# Side-chain recognition at a Pseudomonas TLDc protein

The target was a TLDc domain-containing protein from Pseudomonas.

Target sequence: MHDDLMDYFSNSSGDYHENARPLNSYIEEDRRQLLEKRRIEKELKEKLAREEKERLYNQLHGPVDAQISLWRNYDNPDYTRIIFKIVNNSPHAFKLTQTSRRMTQSQMDELSVQPHMPMAFFLQTKYEEPDGGGYGEHLKTRFGGFFDYNSETAGFQFNFGLTATGEFSRIRGNWNEANHTHRIVSSGKTHIRCTSEIIEAYEDPPFEFEVLITLG

Starting minibinder: MALKIIKDFLDSEEDIAILRPNGITLDKKTGEYVAEGVIILGNAEDDERILATFYINKDGEIKAEYRRVKR

Structure prediction before any mutation:
């Protein structure tokens, strides 16, 4: 008991003074360790956030993306097919109110876009390769139309088109040229952000392509 | 499979296929998310309805089941 206490006081007084490292060295090491810990914690937080975003995306988009993949991988050379994905990030429920395509009301109702939900559809038309056409440029296919969507206060109009031509040239041989058009505009009293983009396009017959429409 | 059903409707010049999921629910017994939608194949004169059920597990893997809807 007394011996332990005396050793403690003696060790505390003598050993600490003679063997102590410079205070600046300990402070800098502690600061460096703290900064590294904060960096690691930030990286983990960012990783977890990315993983949660991917999980939520797969829950919401996975079914639609899986079906688009199935449609894309189906070999159907007798038809020109256009695949659409509509991603509605807005709170508006959009109904198809007018279109250039022949559809029943039941089919038009199924083309509605629910709030905060994706959907997909394709349109197709029969593709017949022309009988050769001789020299020069010739039309191979033309396919297009429009869709007018409305909610109570918001709306959008989407237009799409494909024109594909072929040419036999003594210099180039046979070659194809496809022109893809897509245009989207906000049309309601309440303006919405709306965009369209080509995500896949095939330059050979039957000239299929895929469009992503994003709302909000 | 949806591919086989699509082949059954190859006589039209203006065909459409639509998938609009009705929503996503959690099956508490399996821990999987379930999404349902109806696939419509055809044209304005005639179409076929296929119920599509998607199962999304915890790893993000998706299984699909297809069943023709009685007309």
């Amino acid at each position: 008991m007394h011996d332990d206490l005396m050793d403690y006081f003696s060790n505390s007084s003598g050993d600490y003074h003679e063997n102590a490292r410079p205070l600046n060295s300990y402070i800098e090491e502690d600061r460096r360790q703290l900064l590294e810990k904060r960096r690691i914690e930030k990286e983990l937080k960012e990783k977890l956030a990315r993983e949660e975003k991917e999980r939520l995306y797969n829950q919401l988009h996975g079914p639609v993306d899986a079906q688009i993949s199935l449609w894309r991988n189906y070999d159907n050379p007798d038809y020109t097919r256009i695949i659409f994905k509509i991603v509605n990030n807005s709170p508006h429920a959009f109904k198809l109110t007018q279109t250039s395509r022949r559809m029943t009301q039941s089919q038009m109702d199924e083309l509605s876009v629910q709030p905060h939900m994706p959907m997909a559809f394709f349109l197709q038309t029969k593709y017949e390769e022309p009988d050769g056409g001789g020299y020069g440029e010739h039309l191979k296919t033309r396919f297009g139309g429009f869709f007018d969507y409305n909610s109570e206060t918001a709306g959008f109009q989407f237009n799409f088109g494909l024109t594909a031509t072929g040419e036999f040239s003594r210099i180039r041989g046979n070659w194809n040229e496809a022109n893809h058009t897509h245009r989207i505009v906000s049309s309601g009293k309440t303006h919405i952000r709306c965009t369209s983009e080509i995500i896949e396009a095939y330059e050979d017959p039957p000239f299929e392509f895929e469009v992503l429409i994003t709302l909000g | 499979m949806a591919l086989k059903i699509i082949k059954d409707f190859l006589d039209s010049e203006e065909d459409i296929a639509i998938l609009r999921p009705n929503g996503i629910t959690l099956d508490k017994k399996t821990g999987e998310y379930v999404a349902e939608g109806v696939i419509i194949l055809g044209n304005a004169e005639d179409d076929e309805r296929i119920l599509a059920t998607f199962y999304i597990n915890k790893d993000g893997e998706i299984k699909a089941e297809y069943r023709r809807v009685k007309r």

Every structure and binding outcome here was a computed prediction, with no measured affinity behind it.

## The binder's first strand and the adjoining loop

The first variant changed the binder's Lys7 to Arg, Ile18 to Lys and Ala44 to His. On the target, Lys7 had touched Tyr74, Ile18 had rested against Glu110, Leu111 and Phe121, and Ala44 had met Arg102. The prediction was a far poorer binder, with no reliable placement on the target. A charge beside leucine and phenylalanine was a plausible cause, although the three mutations could not be separated. The starting sequence remained the working design.

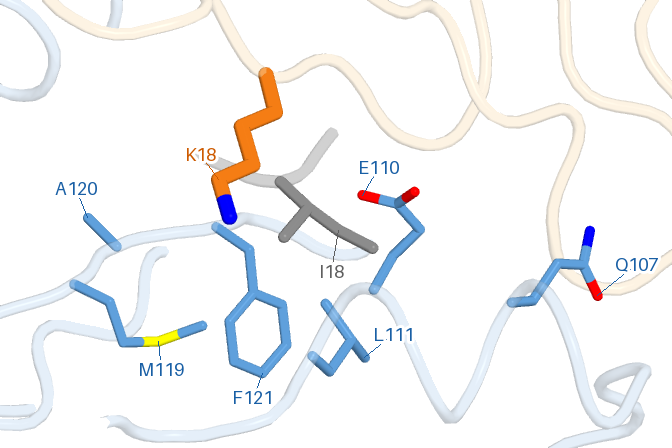
Ile18 to Lys, with the old side chain in gray, the new in orange and target residues including Glu110, Leu111 and Phe121 in blue. Each close-up shows one of several predicted models, with close polar atoms joined by dashes; some don't hold up in repeat predictions, and the text doesn't count them.

The next variant combined Ile6 to Tyr, Ala17 to Tyr and Ile18 to Trp. Ile6 had made no lasting contact, while Ala17, next to Ile18, had touched the target's Trp71 and Phe122 and paired with the Phe122 backbone. So edited, the binder was expected to bind far less strongly. Tyr6 reached the target's Gln67, Leu70 and Trp71, but Tyr17 faced Met103, Leu111 and Leu123, Trp18 only grazed the surface, and backbone bonds to Phe122 and Gln124 disappeared. The bulky rings appeared to have pushed the strand out of register.

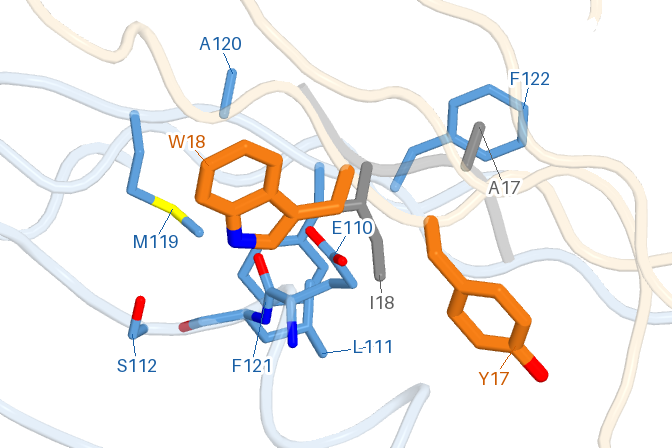
Ile18 to Trp and Ala17 to Tyr, near the target's Leu111, Phe121 and Phe122.

In the preceding loop, the binder's Glu14, which had formed a salt bridge with the target's Arg101, was changed to Tyr. Predicted binding improved, and this became the working design. Tyr14 hydrogen-bonded through its backbone to the target's Gln124, while the binder's Asp15 took over the salt bridge. The ring had no steady partner, so the benefit may have come from repositioning the loop.

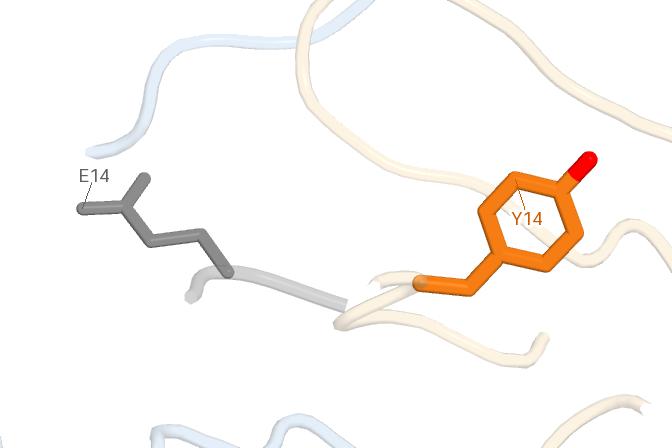
Glu14 to Tyr, with the old binder laid onto the new pose and no target residue close enough to draw.

Asp15 to Asn was then paired with Leu19 to Glu. Besides its salt bridge, Asp15 had bonded to the target's Gln124 backbone; Leu19 had touched Val64 and Gln67 and bonded to the Ala120 backbone. The model indicated a much poorer binder and could not settle on a complex. Losing the charge pair or placing a carboxylate against valine could each have been responsible.

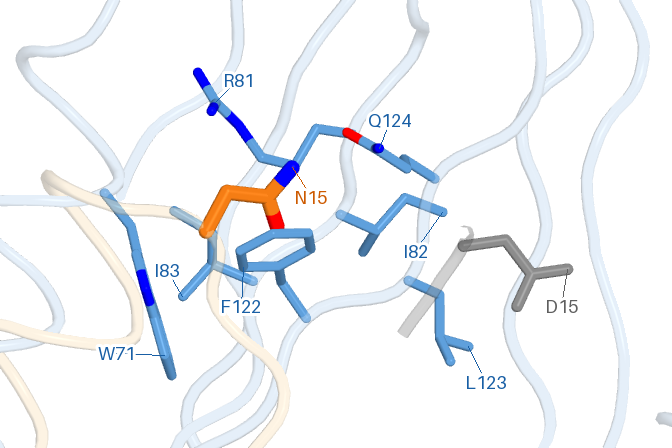
Asp15 to Asn, laid onto the earlier design's pose near the target's Arg81, Phe122 and Gln124.

Ala17, the binder's backbone partner for the target's Phe122, was next changed to Pro. This binder was predicted to bind much less strongly, and no dependable complex emerged. Proline lacks an amide hydrogen and fits poorly within a sheet, so it probably broke the pairing between the two proteins' strands.

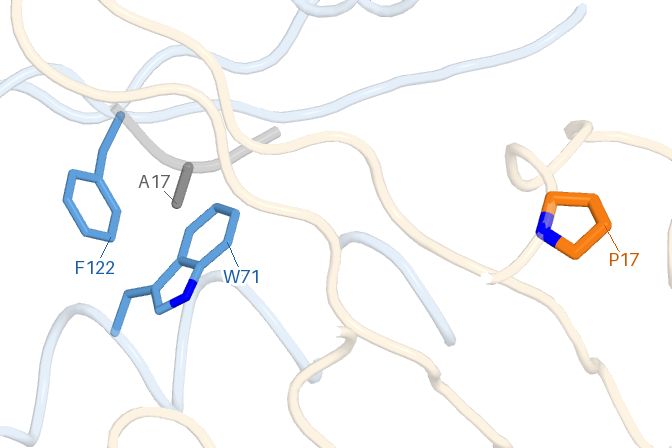
Ala17 to Pro, laid onto the earlier design's pose beside the target's Trp71 and Phe122.

## The helices flanking the target's strand

The binder's Asp47, hydrogen-bonded to the target's Thr104, was lengthened to Glu. Computed binding declined. Glu47 bonded to the target's Ser106 instead, and the binder's Asp15 and Ile16 lost side-chain contacts. With charge unchanged, the shorter reach of aspartate seemed the better fit.

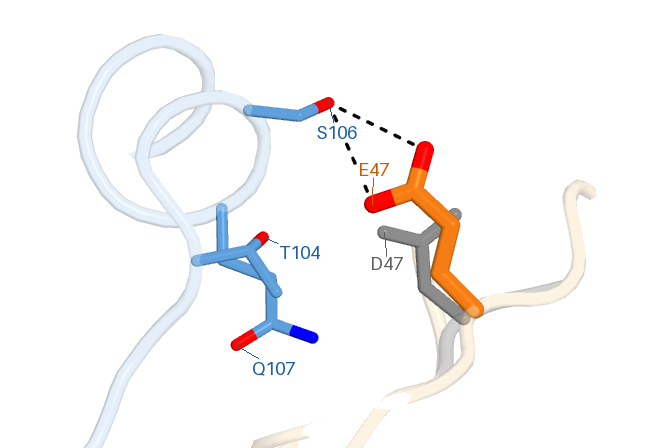
Asp47 to Glu, near the target's Thr104, Ser106 and Gln107.

Another variant carried Glu13 to Asp, Leu19 to Phe and Pro21 to Asn. Glu13 had brushed the target's Tyr79, Leu19 had lain against Val64 and Gln67, and Pro21 against Val64. It was predicted to be on par with the working design and was not kept. Phe19 extended to the target's Pro63 and Trp71, Asn21 moved to Met117, and Asp13 found no partner. Gains and losses may have canceled.

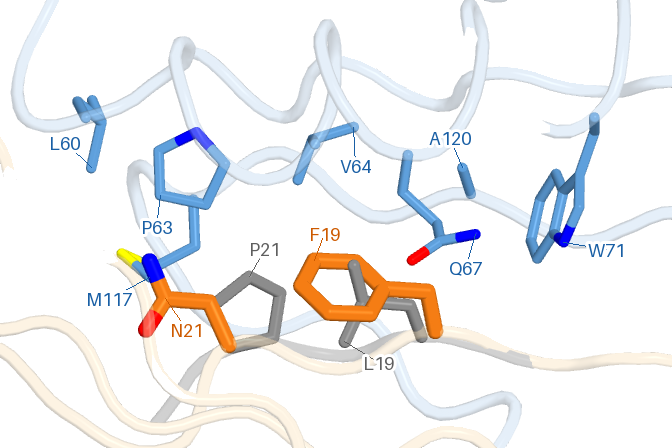
Leu19 to Phe and Pro21 to Asn, among the target's Pro63, Val64, Trp71 and Met117.

The binder's Ile18, now touching the target's Gln107 as well as Glu110, Leu111 and Phe121, was changed to its isomer Leu. The binder was then expected to bind far less strongly. Leu18 kept the other partners but lost Gln107, as did the binder's Ile16 and Asp46. These shifts hardly explained so large a drop; isoleucine's branch near the backbone, which favors strands, may also have mattered.

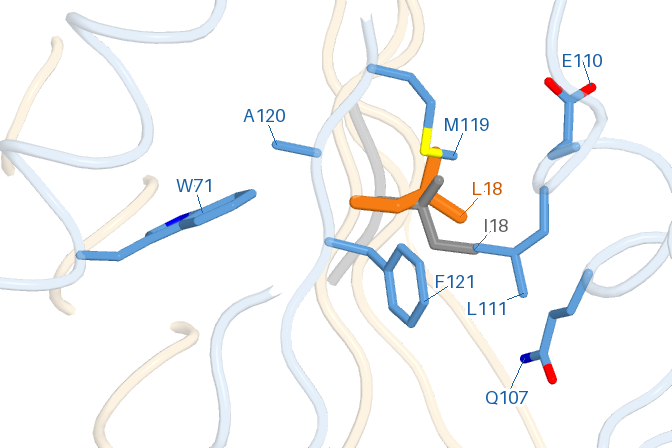
Ile18 to Leu, beside the target's Gln107, Glu110, Leu111 and Phe121.

Ile40 to Phe, Gly42 to Glu and Glu45 to Gln came together. Ile40 had contacted the target's Glu110, while Gly42 and Glu45 had only skimmed Gln107 and Thr104, respectively. Predicted binding fell sharply. Phe40 reached Gln107 and Glu42 formed a salt bridge with the target's Arg101, but the binder's Ile16 and Ile18 both lost Gln107. The added bulk may have displaced more valuable contacts.

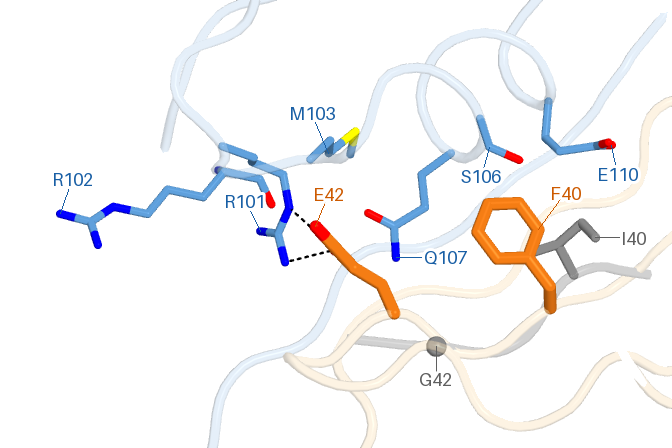
Ile40 to Phe and Gly42 to Glu, near the target's Arg101, Gln107 and Glu110.

## The binder's helix and sheet face

Leu10 to Tyr was combined with Leu19 to Phe. Leu10, in the binder's helix, had touched the target's Tyr74 and Phe122 and made a backbone hydrogen bond to Asn76; Leu19 had met Val64 and Gln67. The result was a likely better binder by prediction, and both mutations entered the working design. Tyr10 lay against the target's Asn76 and Tyr79, while the binder's Ala2 gained Leu70, and its Leu3 and Ile6 gained Tyr74. Phe19 again reached Pro63 and Trp71. The helix seemed better seated, though either mutation could have contributed.

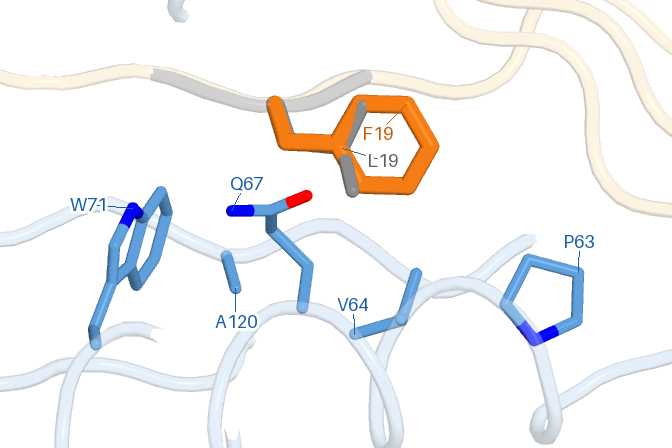
Leu19 to Phe, among the target's Pro63, Val64, Gln67 and Trp71.

The following variant returned Tyr10 to Leu and changed Val38 to Leu. Tyr10 had contacted the target's Asn76 and Tyr79, and Val38 had grazed Glu110. The model had this binder binding less strongly. Leu10 resumed its earlier contacts and the start of the helix lost its new ones. Leu38 remained peripheral, making position 10 the likelier cause.

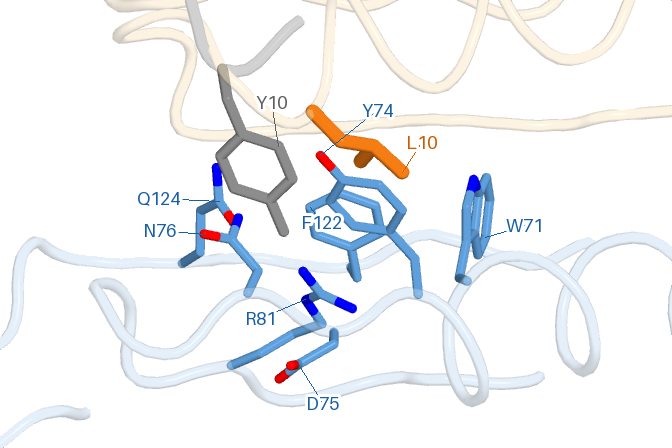
Tyr10 to Leu, near the target's Tyr74, Asn76 and Phe122.

Val38 to Asn, Phe54 to Val and Ile62 to His altered the binder's sheet. On the target, Val38 had brushed Glu110, Phe54 had covered Pro63 and Ala66, and Ile62 had met Gly62. Modelled binding declined. His62 hydrogen-bonded to the target's Ser69, but Val54 scarcely reached Ala66 and Asn38 had no steady partner. The new polar bond perhaps failed to repay the lost nonpolar coverage.

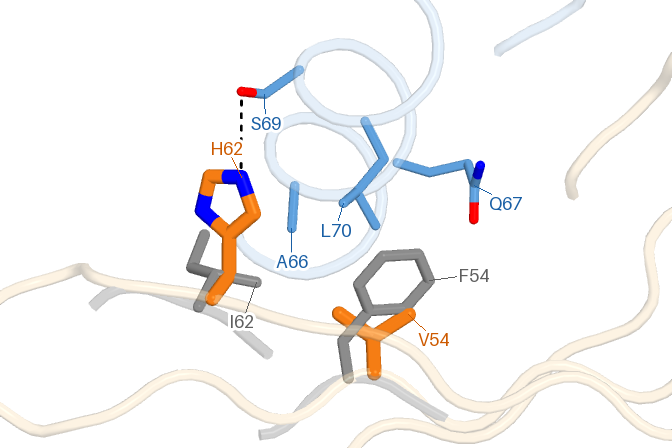
Ile62 to His and Phe54 to Val, with the old binder laid onto the new pose near the target's Ala66, Ser69 and Leu70.

Ile16 to Met, Arg49 to His and Phe54 to Ile followed. Ile16 had touched the target's Met103, Gln107 and Leu123, Arg49 had skimmed Ser106 and Glu110, and Phe54 had covered Pro63 and Ala66. The variant was computed to be level with the working design, which was retained. Met16 kept the same partners, His49 stayed marginal, and Ile54 shifted to the target's Gln67 and Leu70. Positions 16 and 54 apparently tolerated these nonpolar substitutes.

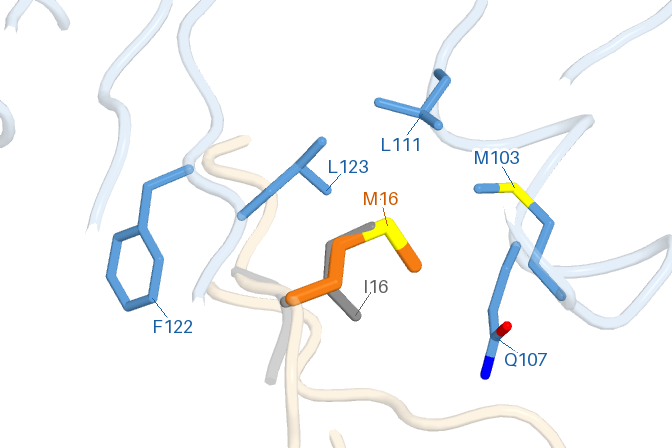
Ile16 to Met, against the target's Met103, Gln107 and Leu123.

## Along the paired strands and their edges

One variant joined Leu3 to Phe, Pro21 to Ile and Asp46 to Tyr. Leu3 had touched the target's Tyr74, Pro21 had met Val64, Met117 and Met119, and the Asp46 backbone had bonded to Gln107. It was expected to bind about as strongly and was set aside. Phe3 and Tyr46 preserved their contacts, while Ile21 lay against the target's Pro63 and Met117. A bond made through the backbone plausibly left the side chain at 46 free to vary.

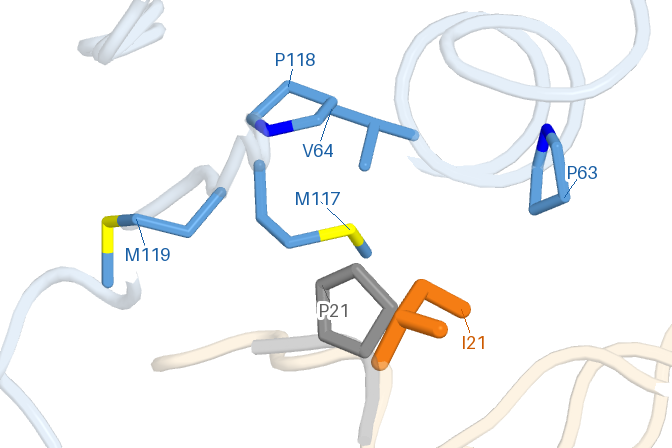
Pro21 to Ile, near the target's Pro63, Val64, Met117 and Met119.

Ile16 to Tyr, Ala17 to Ile and Ala44 to Arg enlarged three side chains. On the target, Ile16 had contacted Met103, Gln107 and Leu123, Ala17 had faced Trp71 and Phe122, and Ala44 had touched Arg102. Predicted binding dropped steeply. Tyr16 hydrogen-bonded to Gln107 but lost Leu123, Ile17 kept the backbone pairing, and Arg44 lay against the target's Arg102 and Met103. Crowding along the strand and repulsion between the arginines were both possible causes.

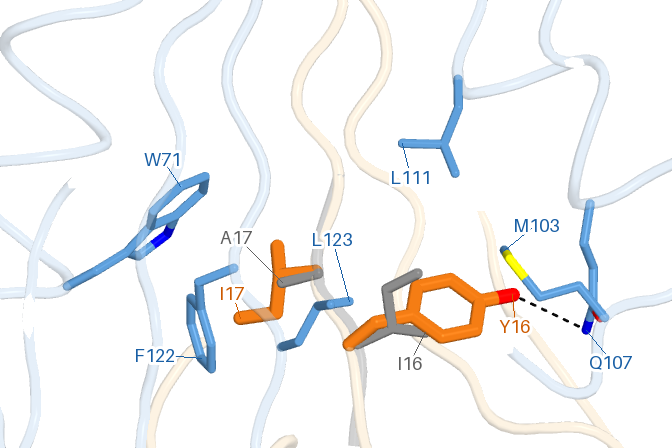
Ile16 to Tyr and Ala17 to Ile, beside the target's Trp71, Met103, Gln107 and Phe122.

The binder's Ile18, set against the target's Gln107, Glu110, Leu111 and Phe121, was shortened to Val. This gave a poorer binder in the prediction. Val18 held only Leu111 and Phe121. Since valine cost less than leucine had, in an earlier working design, the site seemed to want both isoleucine's branching and its length.

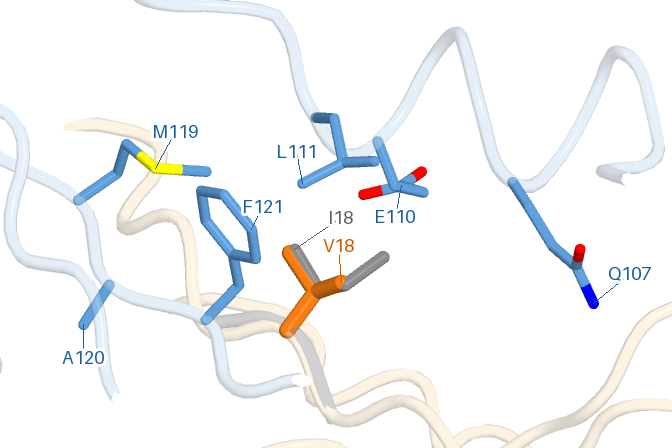
Ile18 to Val, near the target's Gln107, Glu110, Leu111 and Phe121.

Tyr10, which had rested on the target's Asn76 and Tyr79, was changed to Leu alone. The binder was predicted to bind less strongly. Leu10 touched only the target's Tyr74, and the binder's Ala2, Leu3 and Phe9 lost contacts. This isolated a contribution from tyrosine, probably in seating the helix.

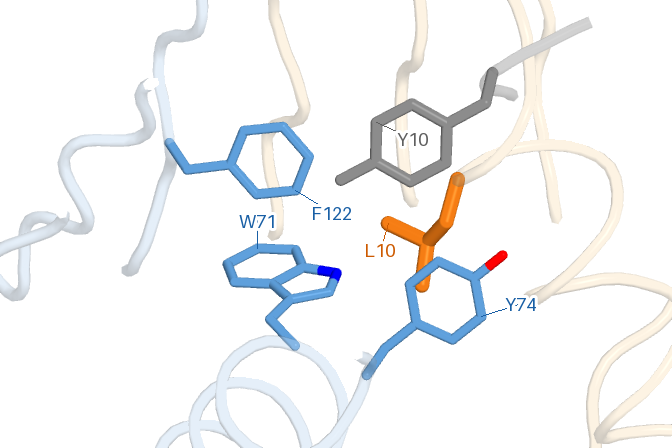
Tyr10 to Leu, with the old binder laid onto the new pose near the target's Trp71, Tyr74 and Phe122.

Arg20 to Ser, Asn22 to Lys and Asp46 to Glu were introduced together. Arg20 had formed a salt bridge with the target's Glu110 and contacted Ser112 and Met119; Asn22 had lacked a steady partner, and the Asp46 backbone had bonded to Gln107. Computed binding improved, and all three were kept. Ser20 hydrogen-bonded to Glu110, Lys22 supplied the salt bridge, and Glu46 preserved the backbone bond. Sharing Glu110 between two residues may have given better geometry, but no mutation was tested alone.

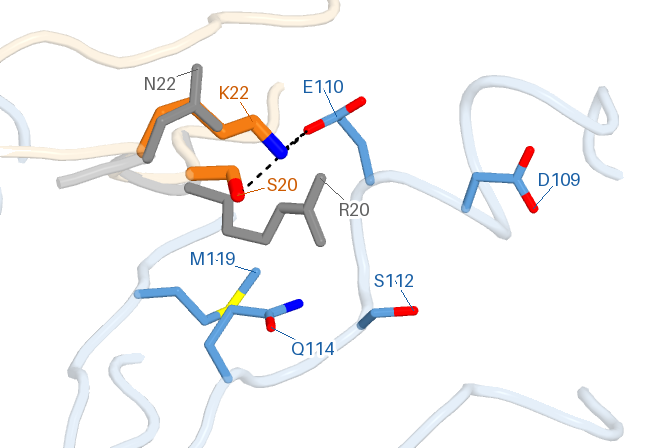
Arg20 to Ser and Asn22 to Lys, near the target's Glu110, Ser112 and Met119.

## The assembled interface

The best design carried Tyr10, Tyr14, Phe19, Ser20, Lys22 and Glu46. It was predicted to bind far better than the starting design, with a confidently modelled interface.

Final sequence: MALKIIKDFYDSEYDIAIFSPKGITLDKKTGEYVAEGVIILGNAEEDERILATFYINKDGEIKAEYRRVKR

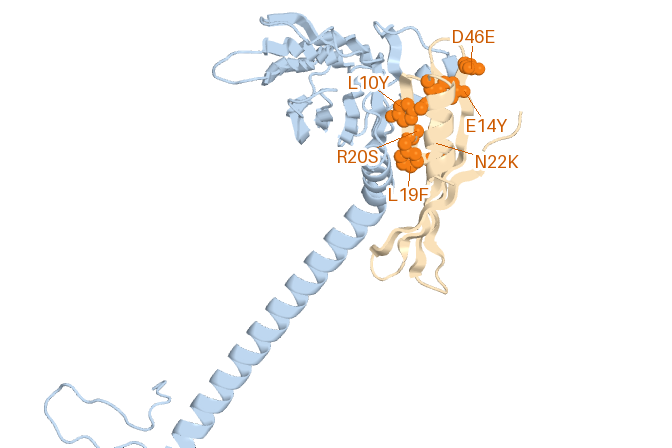
The whole final complex, with the target in pale blue, the binder in pale orange and side chains that differ from the start as orange spheres.

The predictions favored a binder strand whose positions 15, 17 and 19 paired with the backbone of the target's Gln124, Phe122 and Ala120. Along it, they preferred a flexible or branched nonpolar residue at 16 (Ile or Met), a small alanine at 17 and specifically isoleucine at 18, against the target's Leu111 and Phe121. Position 19 suited a nonpolar group near the target's Val64 and Trp71, although phenylalanine's own benefit was never isolated.

Around that core, they favored tyrosines at binder positions 10 and 14 and a short acid at 47. The best design also offered Asp15 to the target's Arg101, and Ser20 and Lys22 to its Glu110. The predictions argued against proline at 17 and every replacement tried at 18. Less certainly, because these mutations came in groups, they discouraged bulk at 17 or at 40 and 42, charge at 19, and large side chains at 44 beside the target's Arg102.